# Reading a nanobody's interface with an NTF2-family protein, one substitution at a time

The target was a nuclear transport factor 2 (NTF2) family protein from Bacillaceae, possibly a single domain of it, and the binder was a 122-residue nanobody.

Target sequence: MDTIQEVLDQYYKSWNEGFKSKNGDDIRKYLSKSFIGFWGNSNLNHPEQYDYHYDINAVLQQYDENTEMTLEPLSITERNNGDEHIILGTKVSIINGSPAYAKCMFIWRREENNWKLLREFIEIEK

Starting nanobody: QVQLQESGGGLVQPGGSLTLSCAASGYTKGIISEGWFRQAPGKENEGVAAIEVGDGTTTYADSVKGRFTISRDNAKDTVYLRMNSLKPEDTAIYYCASEARHPGVPSILDYWGQGTQVTVSS

The two are predicted to dock like this:
């Protein structure tokens, strides 16, 4: 079973390959069937919510093939007897040569010998 | 991809009125604000009006306050610019623009229409 750091590296590699192929199937493999994500900022009273079925292909088509995305972890905390990792960090994307940043929280859960992304909060500065 | 299509431009006499429309199509779920910009011959592009999708907050350039009204039909993903008391200096190509954010990616994307001509002359 890969470590959480190895899985994070693979997950962001799948996004970076997805920006080129416009195919999100390898990204979706990392999502729990119970996945819920939130997109927001401090000016939004009702952040946008999405689930396991969100249209990853449509998202990938919004960005050019040179788009890169990485995560800079601030902390990784175990809970639930080591079956979950809570990750705080800064998600960084390079779009048209310019960096963009968001403060993020993630929960990764062990499911049948695999780490799956269970929760995602992306908080974007307005 | 988001596509923006403006319509409603044309020739009008001073004091007249026009309503511009901008229909968004494609993956529009991530749009958080929309606005109108204009470029007169030989001039820089200027912001005219903007509206936030979430709370409906509007902003206007000083030169159009009290004459122009921006509104949005969220069900149709369409933004409108009602222009009253038109002056020759309002003559320009008017562009619709949108800001969007999308699930999973921490960035802002800008989308632009191709423009619609408004001409105010007698």
């Amino acid at each position: 079973m890969d470590t959480i750091q190895e899985v994070l590296d693979q997950y962001y590699k799948s996004w970076n390959e997805g920006f080129k192929s416009k195919n999100g199937d390898d990204i979706r493999k990392y999502l729990s069937k119970s996945f819920i994500g939130f997109w927001g900022n401090s000016n939004l009273n009702h952040p946008e919510q999405y689930d396991y079925h969100y249209d990853i292909n449509a998202v990938l088509q919004q960005y050019d093939e040179n788009t890169e995305m990485t995560l800079e972890p601030l902390s990784i905390t175990e809970r639930n007897n080591g079956d979950e990792h809570i990750i705080l960090g800064t998600k960084v994307s390079i779009i048209n040569g310019s960096p963009a940043y968001a403060k993020c929280m993630f929960i990764w859960r062990r499911e049948e010998n695999n780490w799956k992304l269970l929760r995602e909060f992306i908080e974007i500065e307005k | 991809q988001v596509q923006l299509q403006e319509s409603g431009g044309g020739l009008v006499q001073p004091g007249g009125s026009l309503t511009l429309s901008c229909a968004a199509s494609g993956y529009t779920k991530g749009i958080i604000s929309e606005g109108w910009f204009r470029q007169a011959p030989g001039k820089e592009n200027e912001g005219v009006a903007a509206i936030e999708v979430g709370d409906g907050t509007t902003t206007y350039a000083d030169s159009v306050k009290g004459r122009f009204t921006i509104s949005r039909d969220n069900a149709k993903d369409t933004v409108y610019l009602r222009m009253n008391s038109l002056k020759p200096e309002d003559t320009a190509i008017y562009y619709c623009a949108s800001e969007a954010r999308h699930p999973g990616v921490p960035s802002i994307l800008d989308y632009w229409g191709q423009g619609t001509q408004v001409t105010v002359s007698s």

The site combined helical target residues (W15, F19, A58, V59, Q62), strand residues (W39, Y50, K91, S93, A102) and the loop tyrosines Y54 and Y63. The nanobody approached it mainly through CDR3. Numbering runs sequentially along each chain and follows no antibody scheme.

All structures, and every judgement of whether binding rose, fell or held, came from computation rather than measurement. Each round was built on the baseline, the best design up to that point.

## Round 1: R101K and P106N

With R101K and P106N together in CDR3, the predicted grip on the target neither tightened nor loosened. The lysine kept the arginine's contact with target W39 but exchanged I124 for E48. The asparagine stayed against target K91 and A102, as the proline had, and hydrogen-bonded to S93 and the backbone of K91 and A100. Binder G104 also gained a backbone hydrogen bond to target Y50.

The extra bonds brought no net benefit, perhaps because polar groups must give up water to form them. Neither substitution was kept.

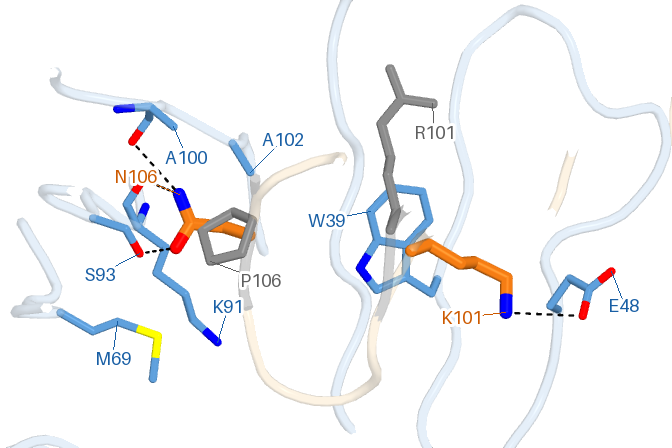
R101K and P106N near target W39, E48, K91, S93 and A100, with old side chains gray, new ones orange and target residues blue. Dashes in these pictures mark polar contacts in a single prediction; the text follows the consensus of the predictions, so the two can differ.

## Round 2: Y27N

The computed verdict on Y27N, in CDR1, was beneficial. The tyrosine had rested against A58 on a target helix, whereas the smaller asparagine only grazed A58 and Q62. The contacts did not explain the gain. Y27N entered the baseline.

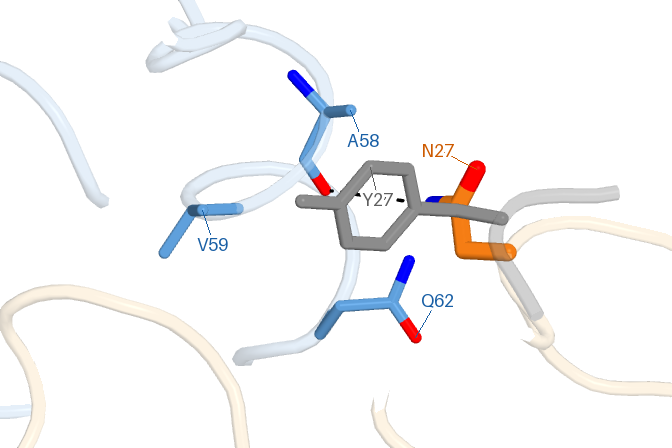
Y27N beside target A58, V59 and Q62.

## Round 3: P103M

Under P103M, in CDR3, interaction with the target was predicted to be disfavoured. The proline had nestled among target Y50, Y54 and V59. Methionine kept both tyrosines but traded V59 for E48. Binder R101 also reached E48, while binder P106 lost touch with target M69.

A flexible chain may have been a poor replacement for a compact ring that also restrains the backbone. Proline stayed.

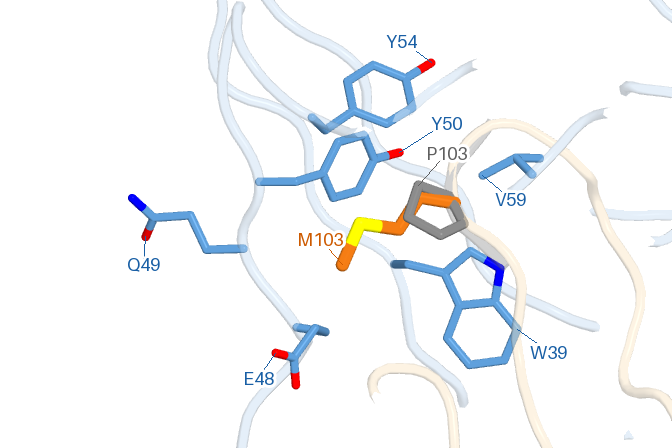
P103M among target E48, Y50, Y54 and V59.

## Round 4: P103Y and Y111L

Pairing P103Y with Y111L, both in CDR3, was unfavorable for modelled binding. The new tyrosine lay against target W39, E48, Y50 and Y54 and hydrogen-bonded to E48, but gave up V59. Leucine could not make the hydrogen bond from binder Y111 to target Q62 and found no lasting partner. Binder N27 settled against target A58, and P106 again lost M69.

Either substitution could have been responsible, and both were dropped.

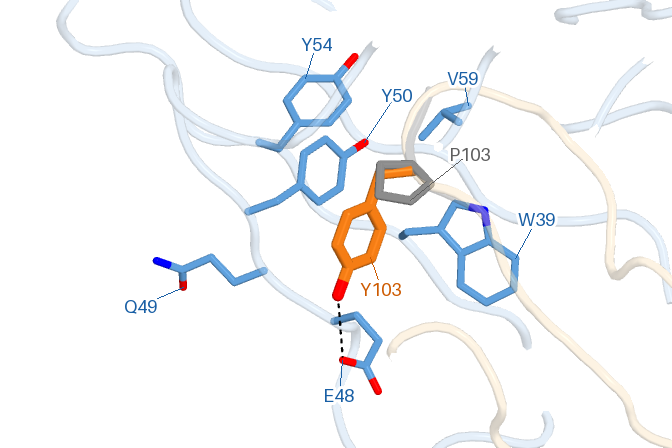
P103Y with target W39, E48, Y50, Y54 and V59.

## Round 5: P103R

Benchmarked against the baseline, P103R ranked far lower for predicted binding. The variant could not be placed reliably, so there were no new contacts to read. A long, charged side chain probably suited the largely nonpolar recess between target Y50, Y54 and V59 poorly. The baseline stood.

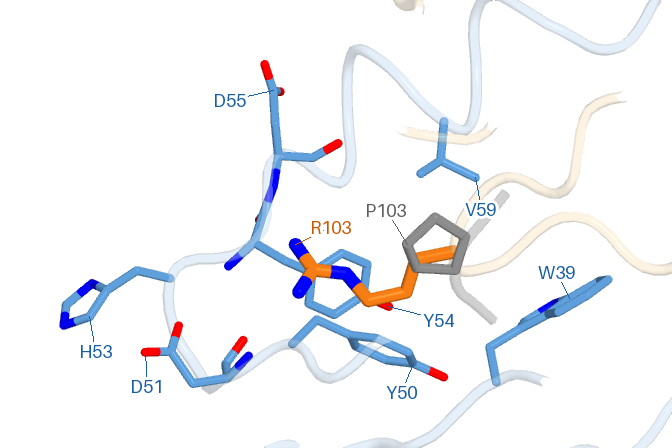
P103R laid onto the earlier design's pose, near target Y50, Y54, D55 and V59.

## Round 6: L109M

What L109M, in CDR3, did to predicted binding was reduce it. Leucine had spanned target Q62 and Y63, but methionine held only Y63. Binder I108 picked up target K126, and P106 lost M69. Leucine's branched end seemed to cover this patch better than an unbranched chain, and it was retained.

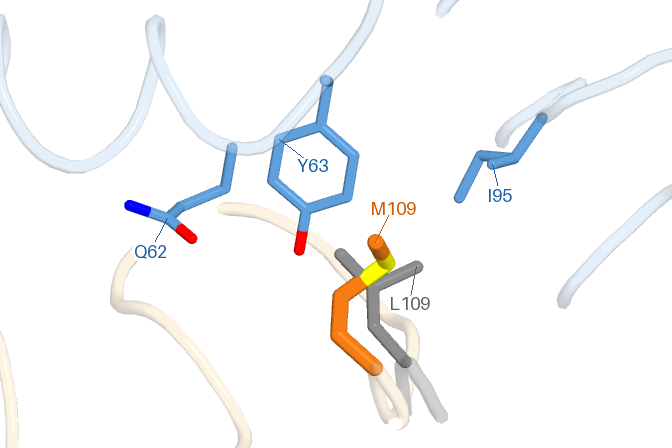
L109M beside target Q62, Y63 and I95.

## Round 7: G30Q and L109N

With G30Q in CDR1 and L109N in CDR3, the modelled grip loosened. The glycine had made no persistent contact, the leucine had covered target Q62 and Y63, and the variant yielded no trustworthy pose. Losing the leucine's nonpolar surface was a plausible cause, though the glutamine's part could not be separated. Neither was carried forward.

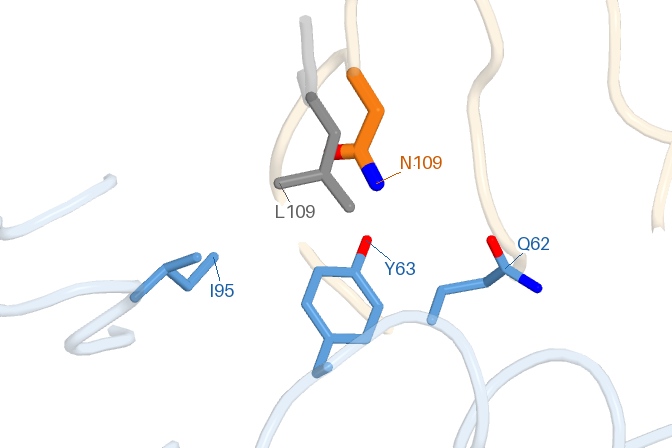
L109N with target Q62, Y63 and I95.

## Round 8: V105Y

The computed verdict on V105Y, in CDR3, was strongly detrimental. Valine had sat against target W15, F19 and Y63, with its backbone hydrogen-bonded to W39. No dependable pose emerged for the tyrosine variant. This aromatic pocket probably had room for a small hydrophobic group but not another ring, so valine stayed.

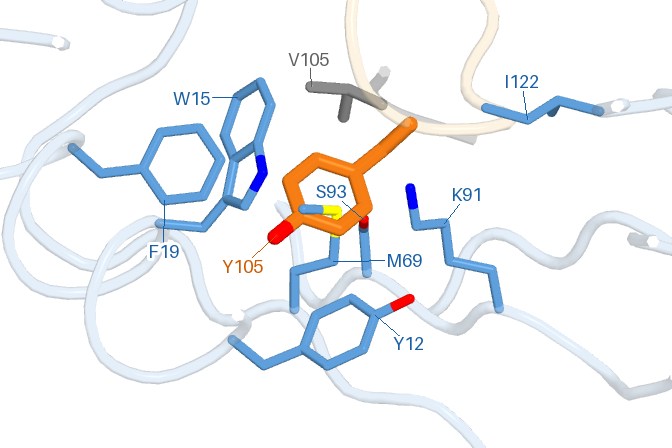
V105Y laid onto the earlier design's pose, among target W15, F19, M69 and K91.

## Round 9: P103I

Under P103I, the predicted interaction was heavily disfavoured. The proline's fit against target Y50, Y54 and V59 gave way to a complex too uncertain to interpret. Isoleucine is nonpolar, so hydrophobicity alone appeared insufficient here, and it was not kept.

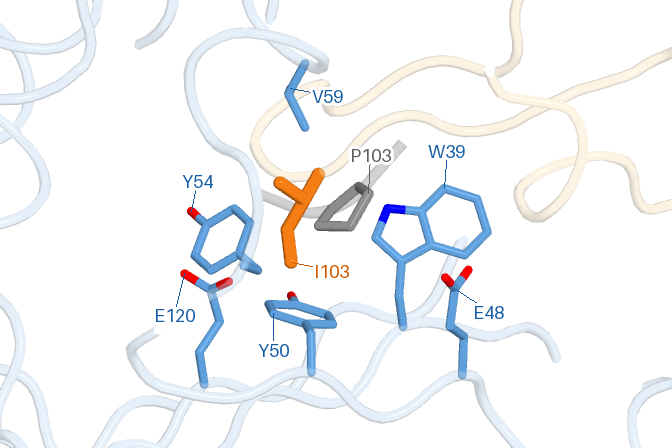
P103I laid onto the earlier design's pose, near target W39, Y50, Y54 and V59.

## Round 10: G104A

G104A, in CDR3, was favorable for computed binding. Glycine had offered only a backbone hydrogen bond to target K91. Alanine kept it, added another to Y50 and touched W15. Binder R101 gained target E48, while V105 lost its own contact with W15.

The methyl group probably filled a small gap, and may also have steadied the loop, since alanine allows fewer backbone conformations than glycine. G104A joined Y27N in the baseline.

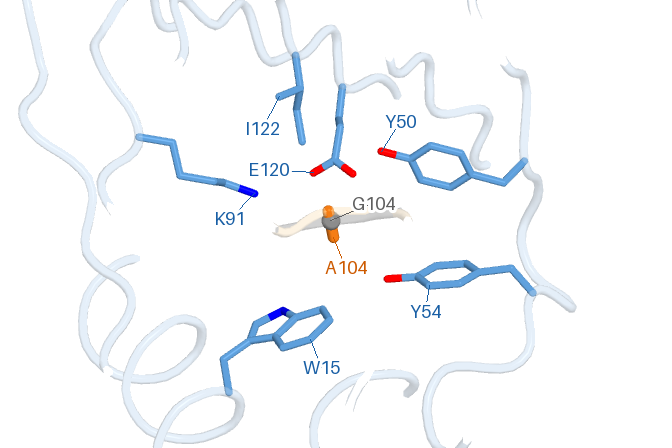
G104A beside target W15, Y50 and K91.

## Round 11: H102F

Set against the baseline, H102F, in CDR3, ranked about equally for predicted binding. Phenylalanine met target V59 and Q62 as histidine had, but the backbone hydrogen bonds from binder positions 102 and 105 to target W39 disappeared. Binder I108 moved from target W39 to I124. Either ring seemed acceptable, and histidine remained.

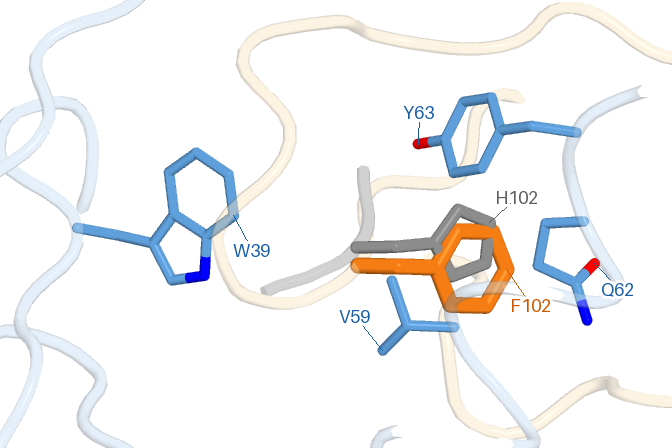
H102F with target W39, V59, Q62 and Y63.

## Round 12: P103L

P103L sharply reduced predicted binding. Where proline had met target Y50, Y54 and V59, the leucine variant gave no reliable arrangement, and it was set aside. Like the other replacements here, leucine was larger and lacked the backbone ring, so size, loop geometry or both could have mattered.

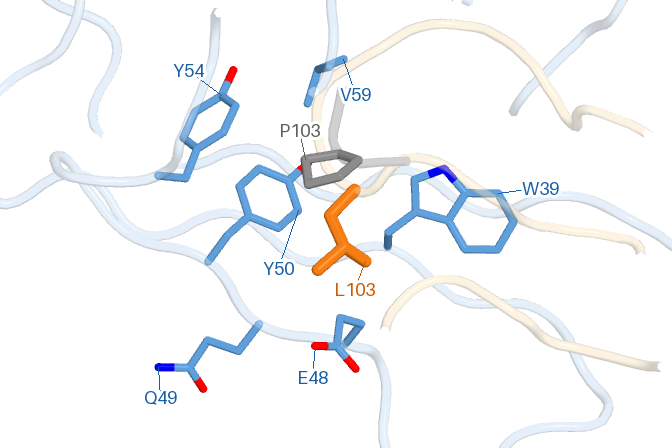
P103L laid onto the earlier design's pose, near target W39, Y50, Y54 and V59.

## Round 13: N27Y and G30F

With N27Y and G30F together in CDR1, the predicted grip tightened. The asparagine had only skimmed target A58 and Q62, while the restored tyrosine lay across A58, V59 and Q62. Phenylalanine reached target Y50 from a position that had held no regular contact. Binder R101 lost target E48, and H102 and V105 lost their backbone hydrogen bonds to W39.

The added aromatic surface may have outweighed those losses. Neither substitution could take the credit alone, especially as removing this tyrosine had helped in round 2. Both were carried forward.

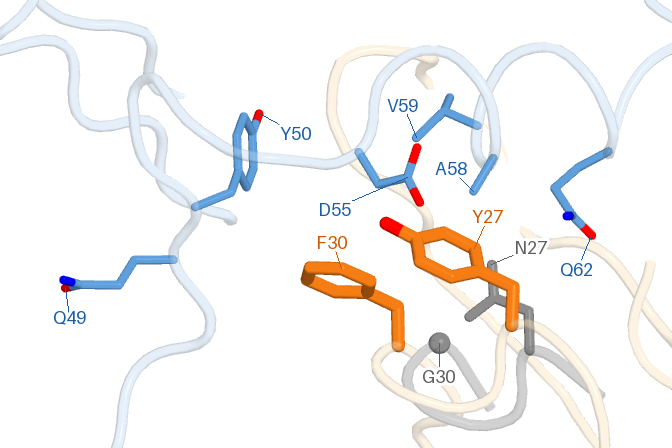
N27Y and G30F against target Y50, A58, V59 and Q62.

## Round 14: S107G

The computed verdict on S107G, in CDR3, was beneficial. Serine's hydrogen bond to target Y63 was lost, and glycine merely brushed W39 and A100. The gains lay next door: binder V105 recovered target W15, and P106 added contact with A100 and a backbone hydrogen bond to S93. Glycine's small size and backbone freedom may have let the loop seat more closely. S107G entered the baseline.

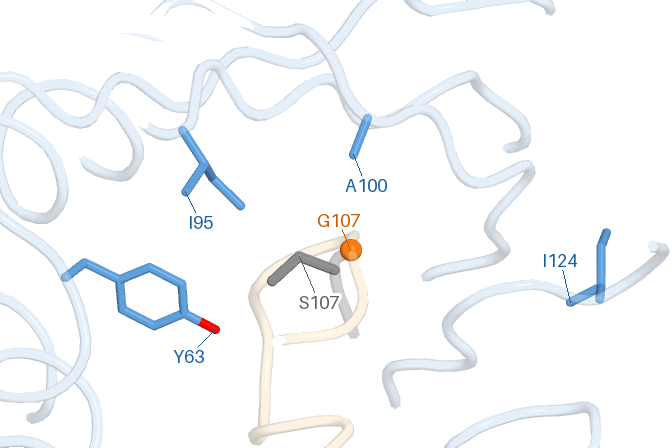
S107G near target Y63, I95, A100 and I124.

## Round 15: P106K

Under P106K, in CDR3, the modelled interaction was strongly disfavoured. Proline had lain against target K91, S93, A100 and A102, with its backbone bonded to S93, and the lysine variant had no credible pose. Asparagine had been tolerated here alongside R101K, so lysine's length, or its positive charge near target K91, seemed a likelier cause than the loss of proline itself. It was not kept.

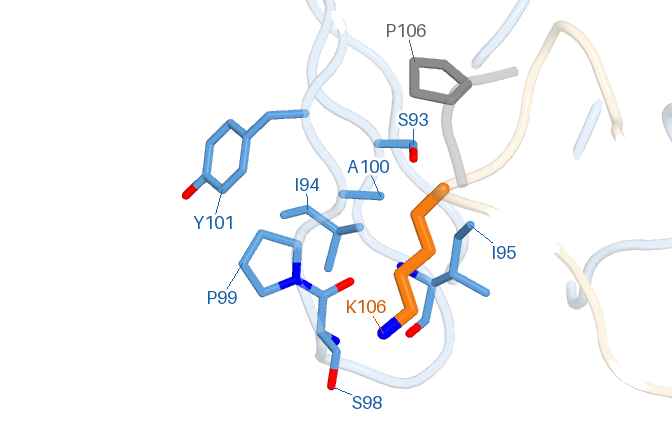
P106K laid onto the earlier design's pose, near target S93, I95, P99 and A100.

## The final design and what the target wants

The best design came from round 14 and carried G30F, G104A and S107G, with position 27 back to tyrosine. Its predicted binding was far better than the starting nanobody's, and its interface was modelled with confidence.

Final nanobody: QVQLQESGGGLVQPGGSLTLSCAASGYTKFIISEGWFRQAPGKENEGVAAIEVGDGTTTYADSVKGRFTISRDNAKDTVYLRMNSLKPEDTAIYYCASEARHPAVPGILDYWGQGTQVTVSS

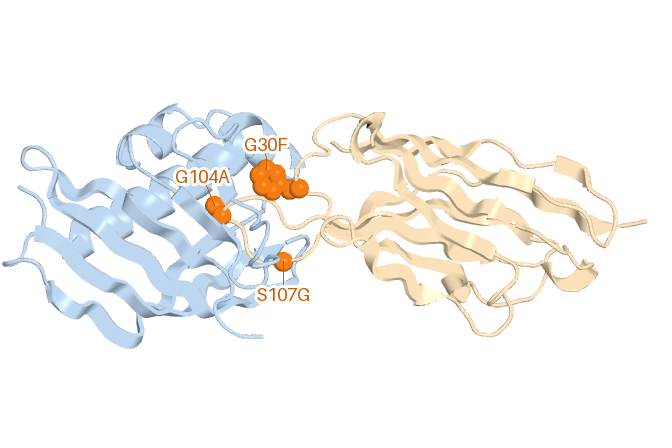
The whole final complex, with the target pale blue, the binder pale orange and side chains that differ from the start as orange spheres.

The predictions favored a compact, mostly nonpolar CDR3 tip. That meant proline at binder position 103 against target Y50, Y54 and V59, alanine at 104 beside W15, and valine at 105 among W15, F19, Y63 and M69. Proline suited 106, against the target strands, and glycine at 107 was preferred to a hydrogen-bonding serine.

Around the tip, leucine at 109 covered target Q62 and Y63, and either histidine or phenylalanine served at 102. In the final model, binder R101 lay against target W39 and formed a salt bridge with E123, and Y111 hydrogen-bonded to Q62, though neither was tested alone. In CDR1, the favored pairing was Y27 on the target helix with F30 against Y50.

The predictions argued against larger side chains at 103, tyrosine at 105, lysine at 106 and replacing the leucine at 109. Extra hydrogen bonds did not reliably help, and close fit with small side chains appeared to matter more at the centre of this site.